Researcher: The target is a SnoaL-like domain-containing protein from Streptosporangiales: MSIEEIVAGFHAAMLHKSADELADLYAEDALHEFPFGGLAPYEGREAVRENYRATWGATPFEVEEVRQVALHRTQDPEVVVVEQTVHGTAGGHRLTVPGLLVLRIRDGKIVHTRDYMDTSAIAQVRAAG

The starting design is a 93-residue minibinder: LPKRRGGVVSERKFRALVSATIFFFMFGYPADEILAILVSEGFRSEEDLRDALEALREQYRHVRGRISEEERRHFEEAIERLEEAIERYLRRQ

Predicted starting complex, target first:
């Protein structure tokens, strides 16, 4: 898969809340980490699958759109930076959650994700609700 | 690392559900809702639920120094509310 296809697949998996679609983009021994803290890294494709099954399977957040804000190629041809926003509803309230991904892609698979999830936006949603 | 005795939930699934519970705390899920999720995923025995609480406390101890005082208070309250819900659930069994 090309980098563009992998990024589109990532966003499609988020839109569908499909742990299987997401995990299938990953190399078997890939790492998915959360640099802003609070969550331990997911080590390997199957950890990605099981963790997103648990979270996406239980969340009341309905994803309506995943908007790609930007895709930045870097001087390392394996590394890209993706800016996105996730739009949806929870309990009838509209939410917009910005995010940034740093992906290393090798041989048509994700080998490393740094998922810079906006924990402050999540905390504000929690406080409002 | 001791293996869980008689559990319906695999070790990988157990760890995934503990991590998901941290995520649910971030979003402010009520304790009864979190417990319902755990039960629906197979965490029904006293051993399973107490193991989940201990794993959550351990992960909190690991991360507490990297989060704000307000978030520390929030997570501590969330764990306490979940423990209370678990105790009520176990008494009904």
């Amino acid at each position: 898969m090309s980098i563009e296809e992998i990024v589109a697949g990532f966003h499609a998996a988020m839109l569908h809340k499909s742990a299987d679609e997401l995990a299938d983009l990953y190399a078997e021994d890939a790492l998915h980490e959360f640099p802003f803290g609070g969550l331990a890294p997911y080590e390997g494709r199957e950890a990605v699958r099981e963790n997103y099954r648990a979270t996406w399977g239980a969340t009341p957040f309905e994803v309506e759109e995943v908007r790609q804000v930007a895709l930045h190629r870097t001087q390392d041809p394996e590394v890209v930076v993706v800016e996105q926003t996730v739009h949806g509803t929870a309990g009838g309230h509209r939410l917009t959650v910005p995010g940034l991904l740093v992906l290393r892609i090798r041989d048509g698979k994700i080998v490393h994700t740094r998922d810079y999830m906006d924990t402050s936006a999540i905390a504000q949603v929690r406080a409002a609700g | 690392l001791p293996k869980r005795r008689g559990g319906v939930v695999s070790e990988r699934k157990f760890r995934a559900l503990v991590s998901a519970t941290i995520f649910f705390f971030m979003f402010g899920y009520p304790a009864d809702e979190i417990l319902a999720i755990l039960v629906s995923e197979g965490f029904r025995s006293e051993e399973d639920l107490r193991d989940a609480l201990e794993a959550l406390r351990e992960q909190y101890r690991h991360v507490r120094g990297r989060i704000s005082e307000e978030e520390r208070r929030h997570f501590e309250e969330a764990i306490e509310r979940l423990e209370e819900a678990i105790e009520r659930y176990l008494r009904r069994q």

How does it sit?

Modeller: All structures and binding effects here are computed predictions, not laboratory measurements. Binder helix 1 lies along the target helix spanning E46 to A58 and reaches target L39, M117 and I122. Helix 3 meets the target loop at G38, and helix 4 meets target R126.

Researcher: Binder F25, in helix 1, grazes target R126. Is F25->I expected to keep, gain or lose binding?

Modeller: Likely to keep it. Isoleucine also just brushes R126, suggesting a peripheral position. The start remains the working design.

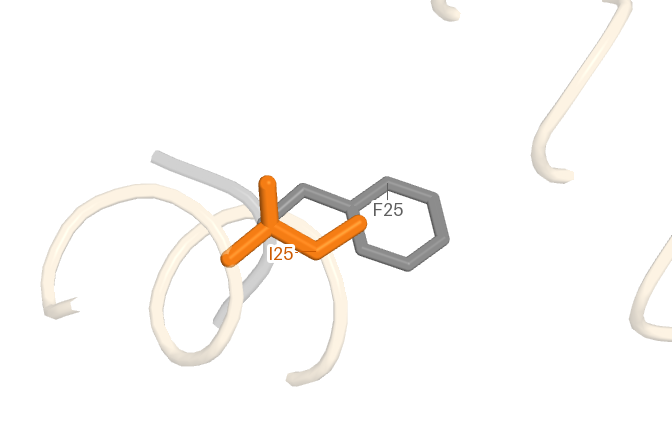
F25->I, with the old side chain gray and the new orange; target residues, blue in other close-ups, are too distant to draw. Throughout, dashed lines are the polar contacts of just the one model drawn; the discussion ignores those that don't recur across predictions.

Researcher: Neighbouring F24 rests against target T55 and A58. Does F24->V hold on more tightly?

Modeller: Seemingly not; its predicted grip loosens sharply, so F24 stays. No reliable pose emerges. Valine branches close to the backbone, which may suit this helix poorly.

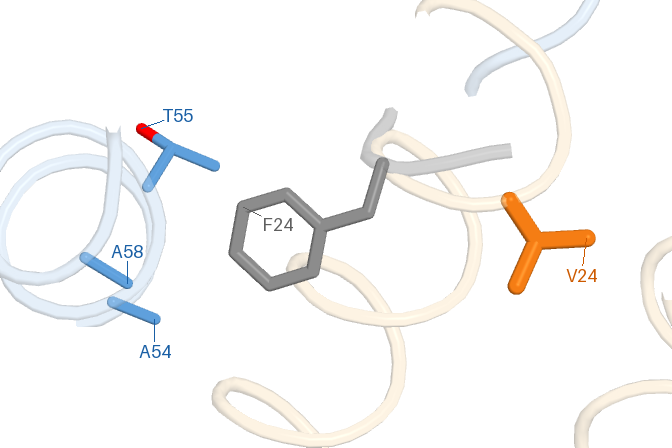
F24->V laid onto the earlier pose, beside target A54, T55 and A58.

Researcher: Binder F23 contacts target L39, T55 and M117. Is F23->W an improvement or a regression?

Modeller: A predicted improvement, and it carries forward. Tryptophan keeps those contacts, adds target F34 and hydrogen-bonds to target Y42. Its larger ring probably fills this mostly hydrophobic pocket better.

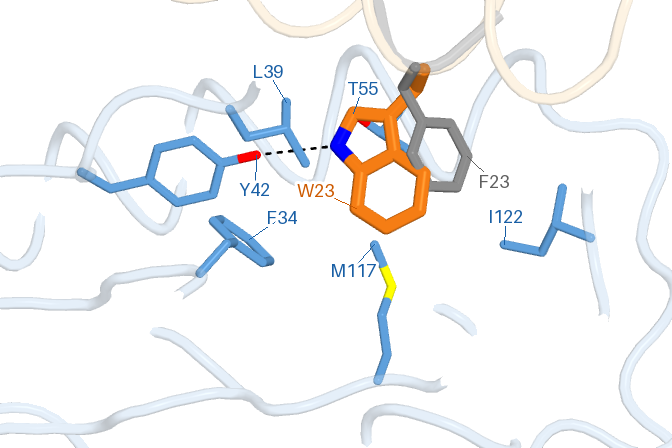
F23->W among target F34, L39, Y42, T55, M117 and I122.

Researcher: Would replacing that pocket tryptophan, W23->L, leave binding unaffected?

Modeller: No, predicted binding drops steeply, so W23 stays. The pose changes, with leucine against target T119, I122 and A123. It may be too small to anchor the original arrangement.

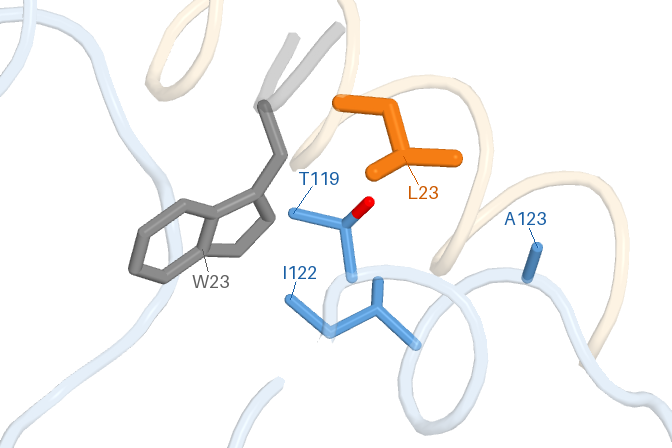
W23->L near target T119, I122 and A123, with the old binder laid onto the new pose.

Researcher: Binder F24 now touches target A58, while V63 in helix 3 touches target G38. How does F24->A/V63->S fare?

Modeller: Better in the prediction, and both carry forward. A24 has no steady contact, S63 still meets G38, and binder Q59 gains packing against target L39 and A40. Alanine favors helices more than valine does, and serine may suit the loop's polar backbone, but neither mutation can be credited separately.

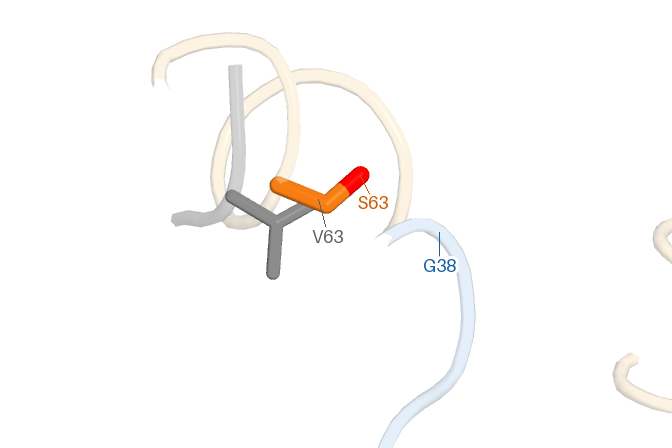
V63->S beside target G38.

Researcher: Binder E71, in helix 4, forms a salt bridge with target R126. Should E71->Q keep, gain or lose binding?

Modeller: It is expected to lose a great deal, so E71 stays. Glutamine only grazes target T119. Binder M26 gains contact with T119, but F27 leaves target P60 and Q59 loses its hydrogen bond to target G38. The negative charge may help position the binder, though these shifts obscure the bridge's own contribution.

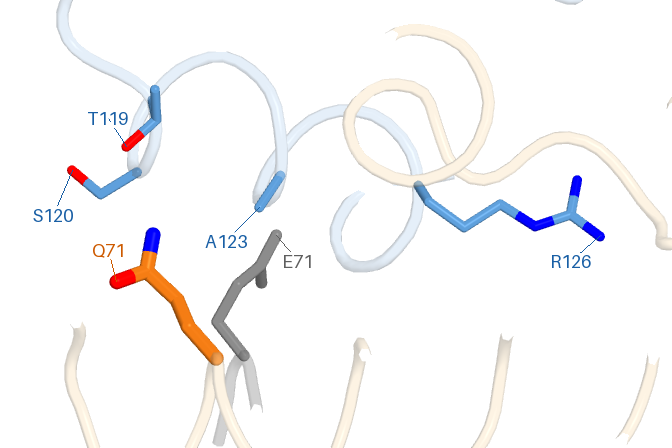
E71->Q with target T119, S120, A123 and R126.

Researcher: Binder A20 touches target A54; Q59 bonds to the target's G38 backbone and contacts L39 and A40. Does A20->L/Q59->K hold on more tightly?

Modeller: Seemingly not; the modelled grip is far weaker, and neither is kept. With no dependable pose and two mutations together, the cause remains open.

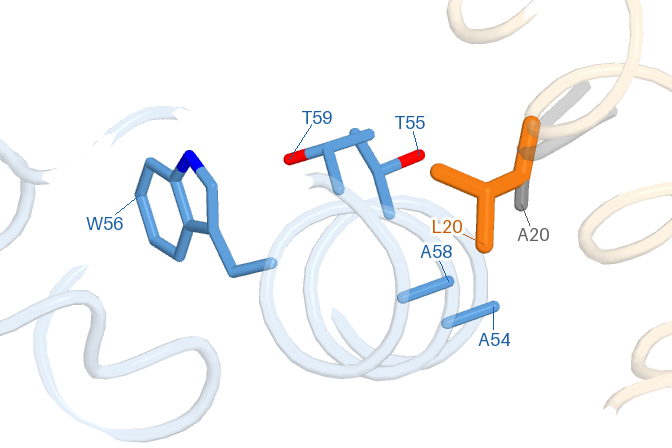
A20->L laid onto the earlier pose, near target A54, T55, W56, A58 and T59.

Researcher: Binder F25 still grazes target R126. Is F25->I an improvement or a regression on this working design?

Modeller: Neither; it is predicted on par and is not adopted. Isoleucine brushes R126 again. Binder Q59 loses its bond to target G38, suggesting that bond is dispensable.

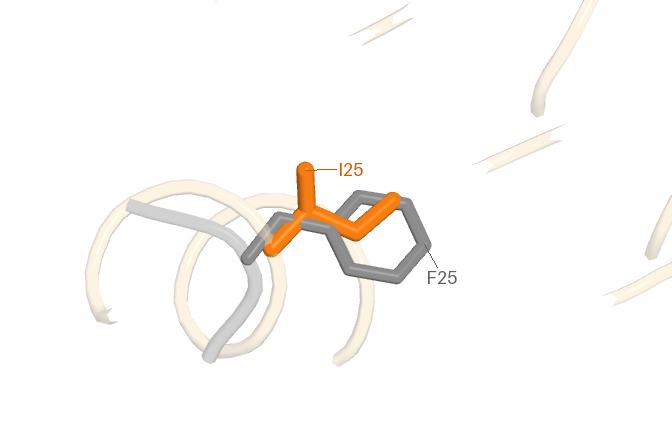
F25->I, with no target residue near enough to draw.

Researcher: Binder L17, in helix 1, scarcely reaches target A54. Would L17->H leave binding unaffected?

Modeller: No, predicted binding rises, and H17 joins the working design. Histidine settles against A54, and binder A20 gains target T55, so the two helices may sit together more snugly.

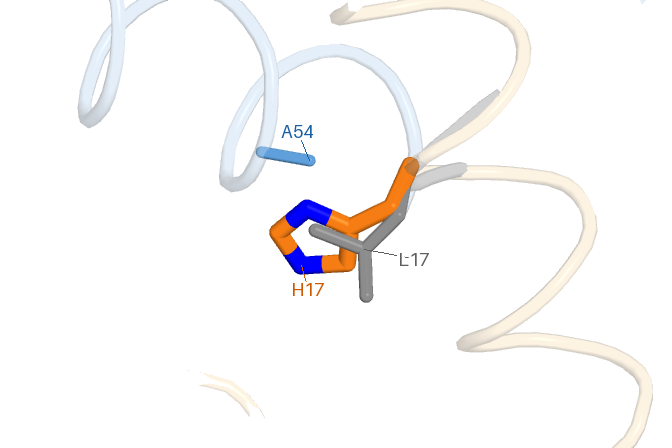
L17->H beside target A54.

Researcher: Binder loop residue Y29 lies against target P60. How does Y29->V fare?

Modeller: It is predicted to fare better and is kept. Valine only skims target A58 and P60, while binder W23 gains target T119 and M26 loses target L39. A smaller residue may let helix 1 settle differently, though the contacts offer no clear explanation.

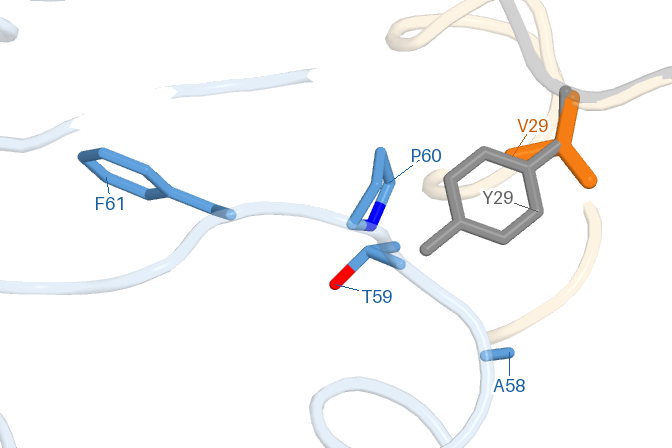
Y29->V with target A58, T59, P60 and F61.

Researcher: Binder I22, in helix 1, leans on target L39. Is I22->T expected to keep, gain or lose binding?

Modeller: Likely to keep it; I22 stays. Threonine still meets L39, although binder Q59 no longer does. Its similar branched shape may be enough here.

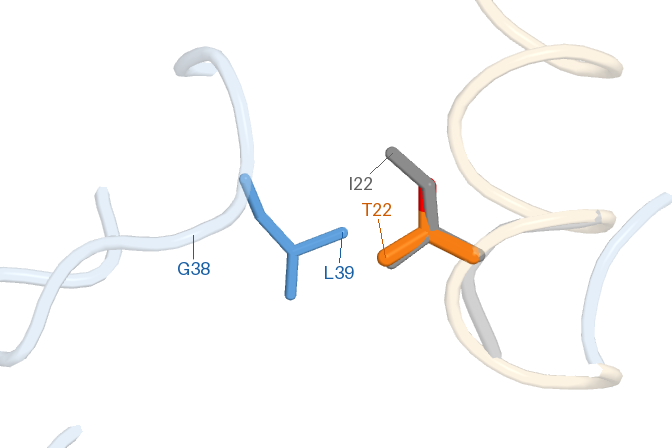
I22->T beside target G38 and L39.

Researcher: Binder R66, in helix 3, lightly brushes target P35, F36 and G37. Does R66->Y hold on more tightly?

Modeller: Seemingly not; its predicted grip is similar, so R66 stays. Tyrosine lies against F36 and G37. Binder S63 gains a hydrogen bond to the G37 backbone while Q59 loses its bond to target G38, perhaps an even trade.

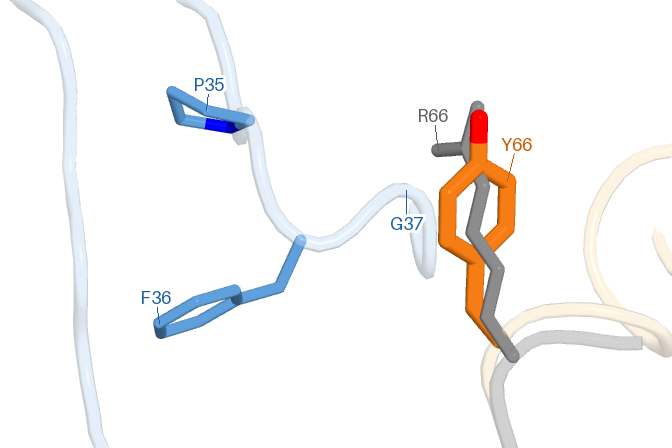
R66->Y with target P35, F36 and G37.

Researcher: Binder H74, in helix 4, packs against target R126 and hydrogen-bonds to it. Is H74->F an improvement or a regression?

Modeller: Neither; this step is computed to be on par, and H74 stays. Phenylalanine keeps the packing without the bond. Binder E71 loses its salt bridge, so that bridge alone hardly explains E71->Q. Binder M26 trades target T119 for L39, which Q59 leaves, while A24 and V29 gain target A58 and P60 respectively, possibly compensating.

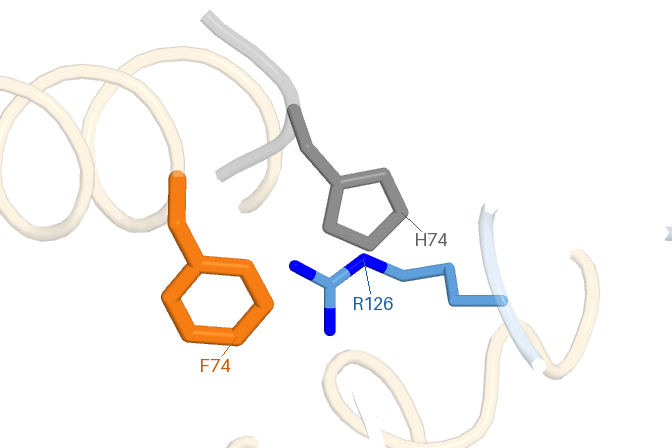
H74->F beside target R126.

Researcher: Binder F27, in helix 1, nestles among target T59, P60, F61, A90, L95 and I122. Would F27->Y leave binding unaffected?

Modeller: Yes, essentially, in the prediction; F27 stays. Tyrosine retains all but L95, so the shared ring probably does most of the work. Binder R66 gains a hydrogen bond to the target's F36 backbone, while Q59 loses its bond to target G38.

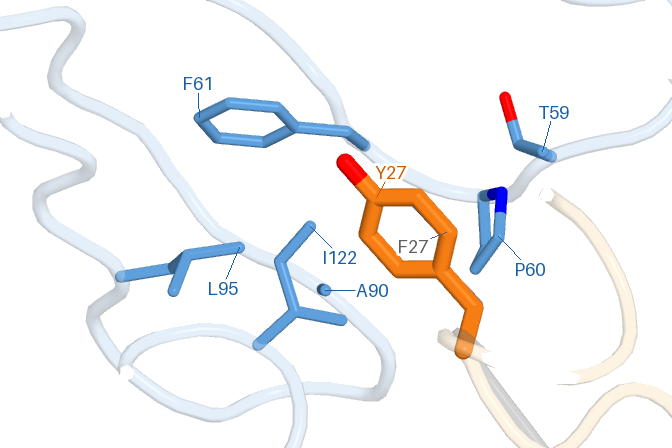
F27->Y among target T59, P60, F61, A90, L95 and I122.

Researcher: Binder A20 now contacts target A54 and T55. How does A20->M fare?

Modeller: About equally, as modelled, so A20 stays. Methionine keeps both and adds target A58, while binder Q59 bonds to the target's G37 backbone. A flexible chain apparently fits, so size at position 20 alone does not explain A20->L/Q59->K.

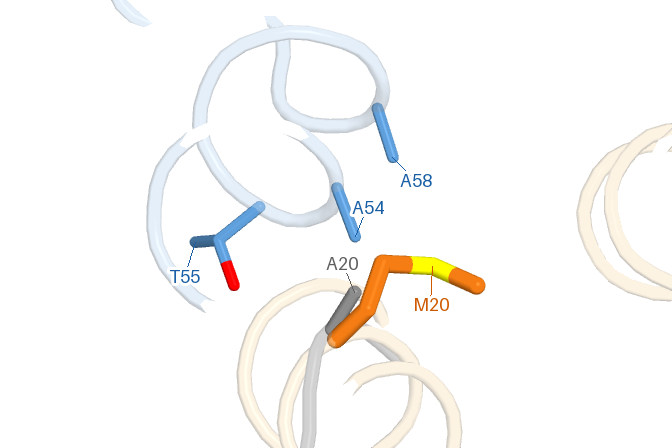
A20->M with target A54, T55 and A58.

Researcher: Binder S19, in helix 1, hydrogen-bonds to target N51, and R66 skims target P35 to G37. Is S19->M/R66->L expected to keep, gain or lose binding?

Modeller: Likely to keep it; neither is adopted. M19 exchanges the bond for packing against target L39 and Y42, and L66 meets G37. Binder S63 bonds to the G37 backbone, while I22 loses L39. Gains and losses may cancel.

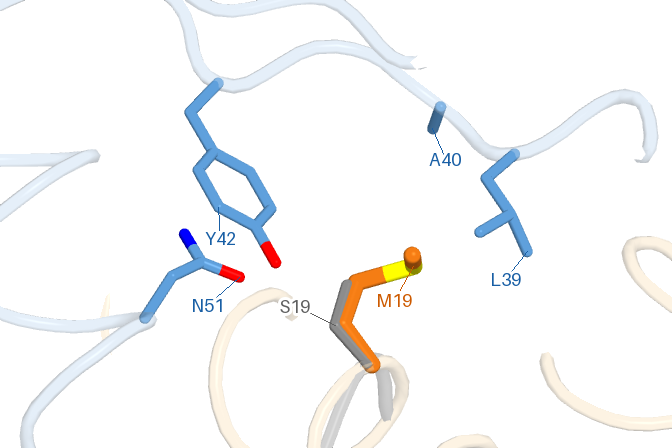
S19->M with target L39, A40, Y42 and N51.

Researcher: Which design is best overall?

Modeller: The one carrying L17->H/F23->W/F24->A/Y29->V/V63->S, predicted to bind far better than the start, with a confidently modelled interface: LPKRRGGVVSERKFRAHVSATIWAFMFGVPADEILAILVSEGFRSEEDLRDALEALREQYRHSRGRISEEERRHFEEAIERLEEAIERYLRRQ

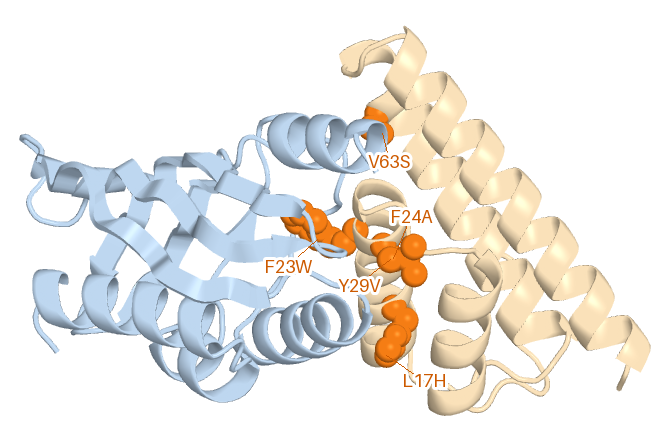
The final complex, with the target pale blue, the binder pale orange and side chains differing from the start as orange spheres.

Researcher: What does this target want from a binder?

Modeller: The predictions favor two aromatic anchors on helix 1: tryptophan at 23, against target L39, T55, M117 and T119, and phenylalanine or tyrosine at 27, near target P60, F61 and I122. Around them, they favor histidine at 17 against target A54, valine over tyrosine at 29, and A24 together with S63. Glutamate at 71 is preferred to glutamine opposite target R126. Binder positions 19, 20, 22, 25, 66 and 74 tolerate some substitution without a predicted gain, so extra contacts alone do not signal improvement. The predictions argue against leucine at 23, valine at 24 (seen only alongside F23), and L20 combined with K59.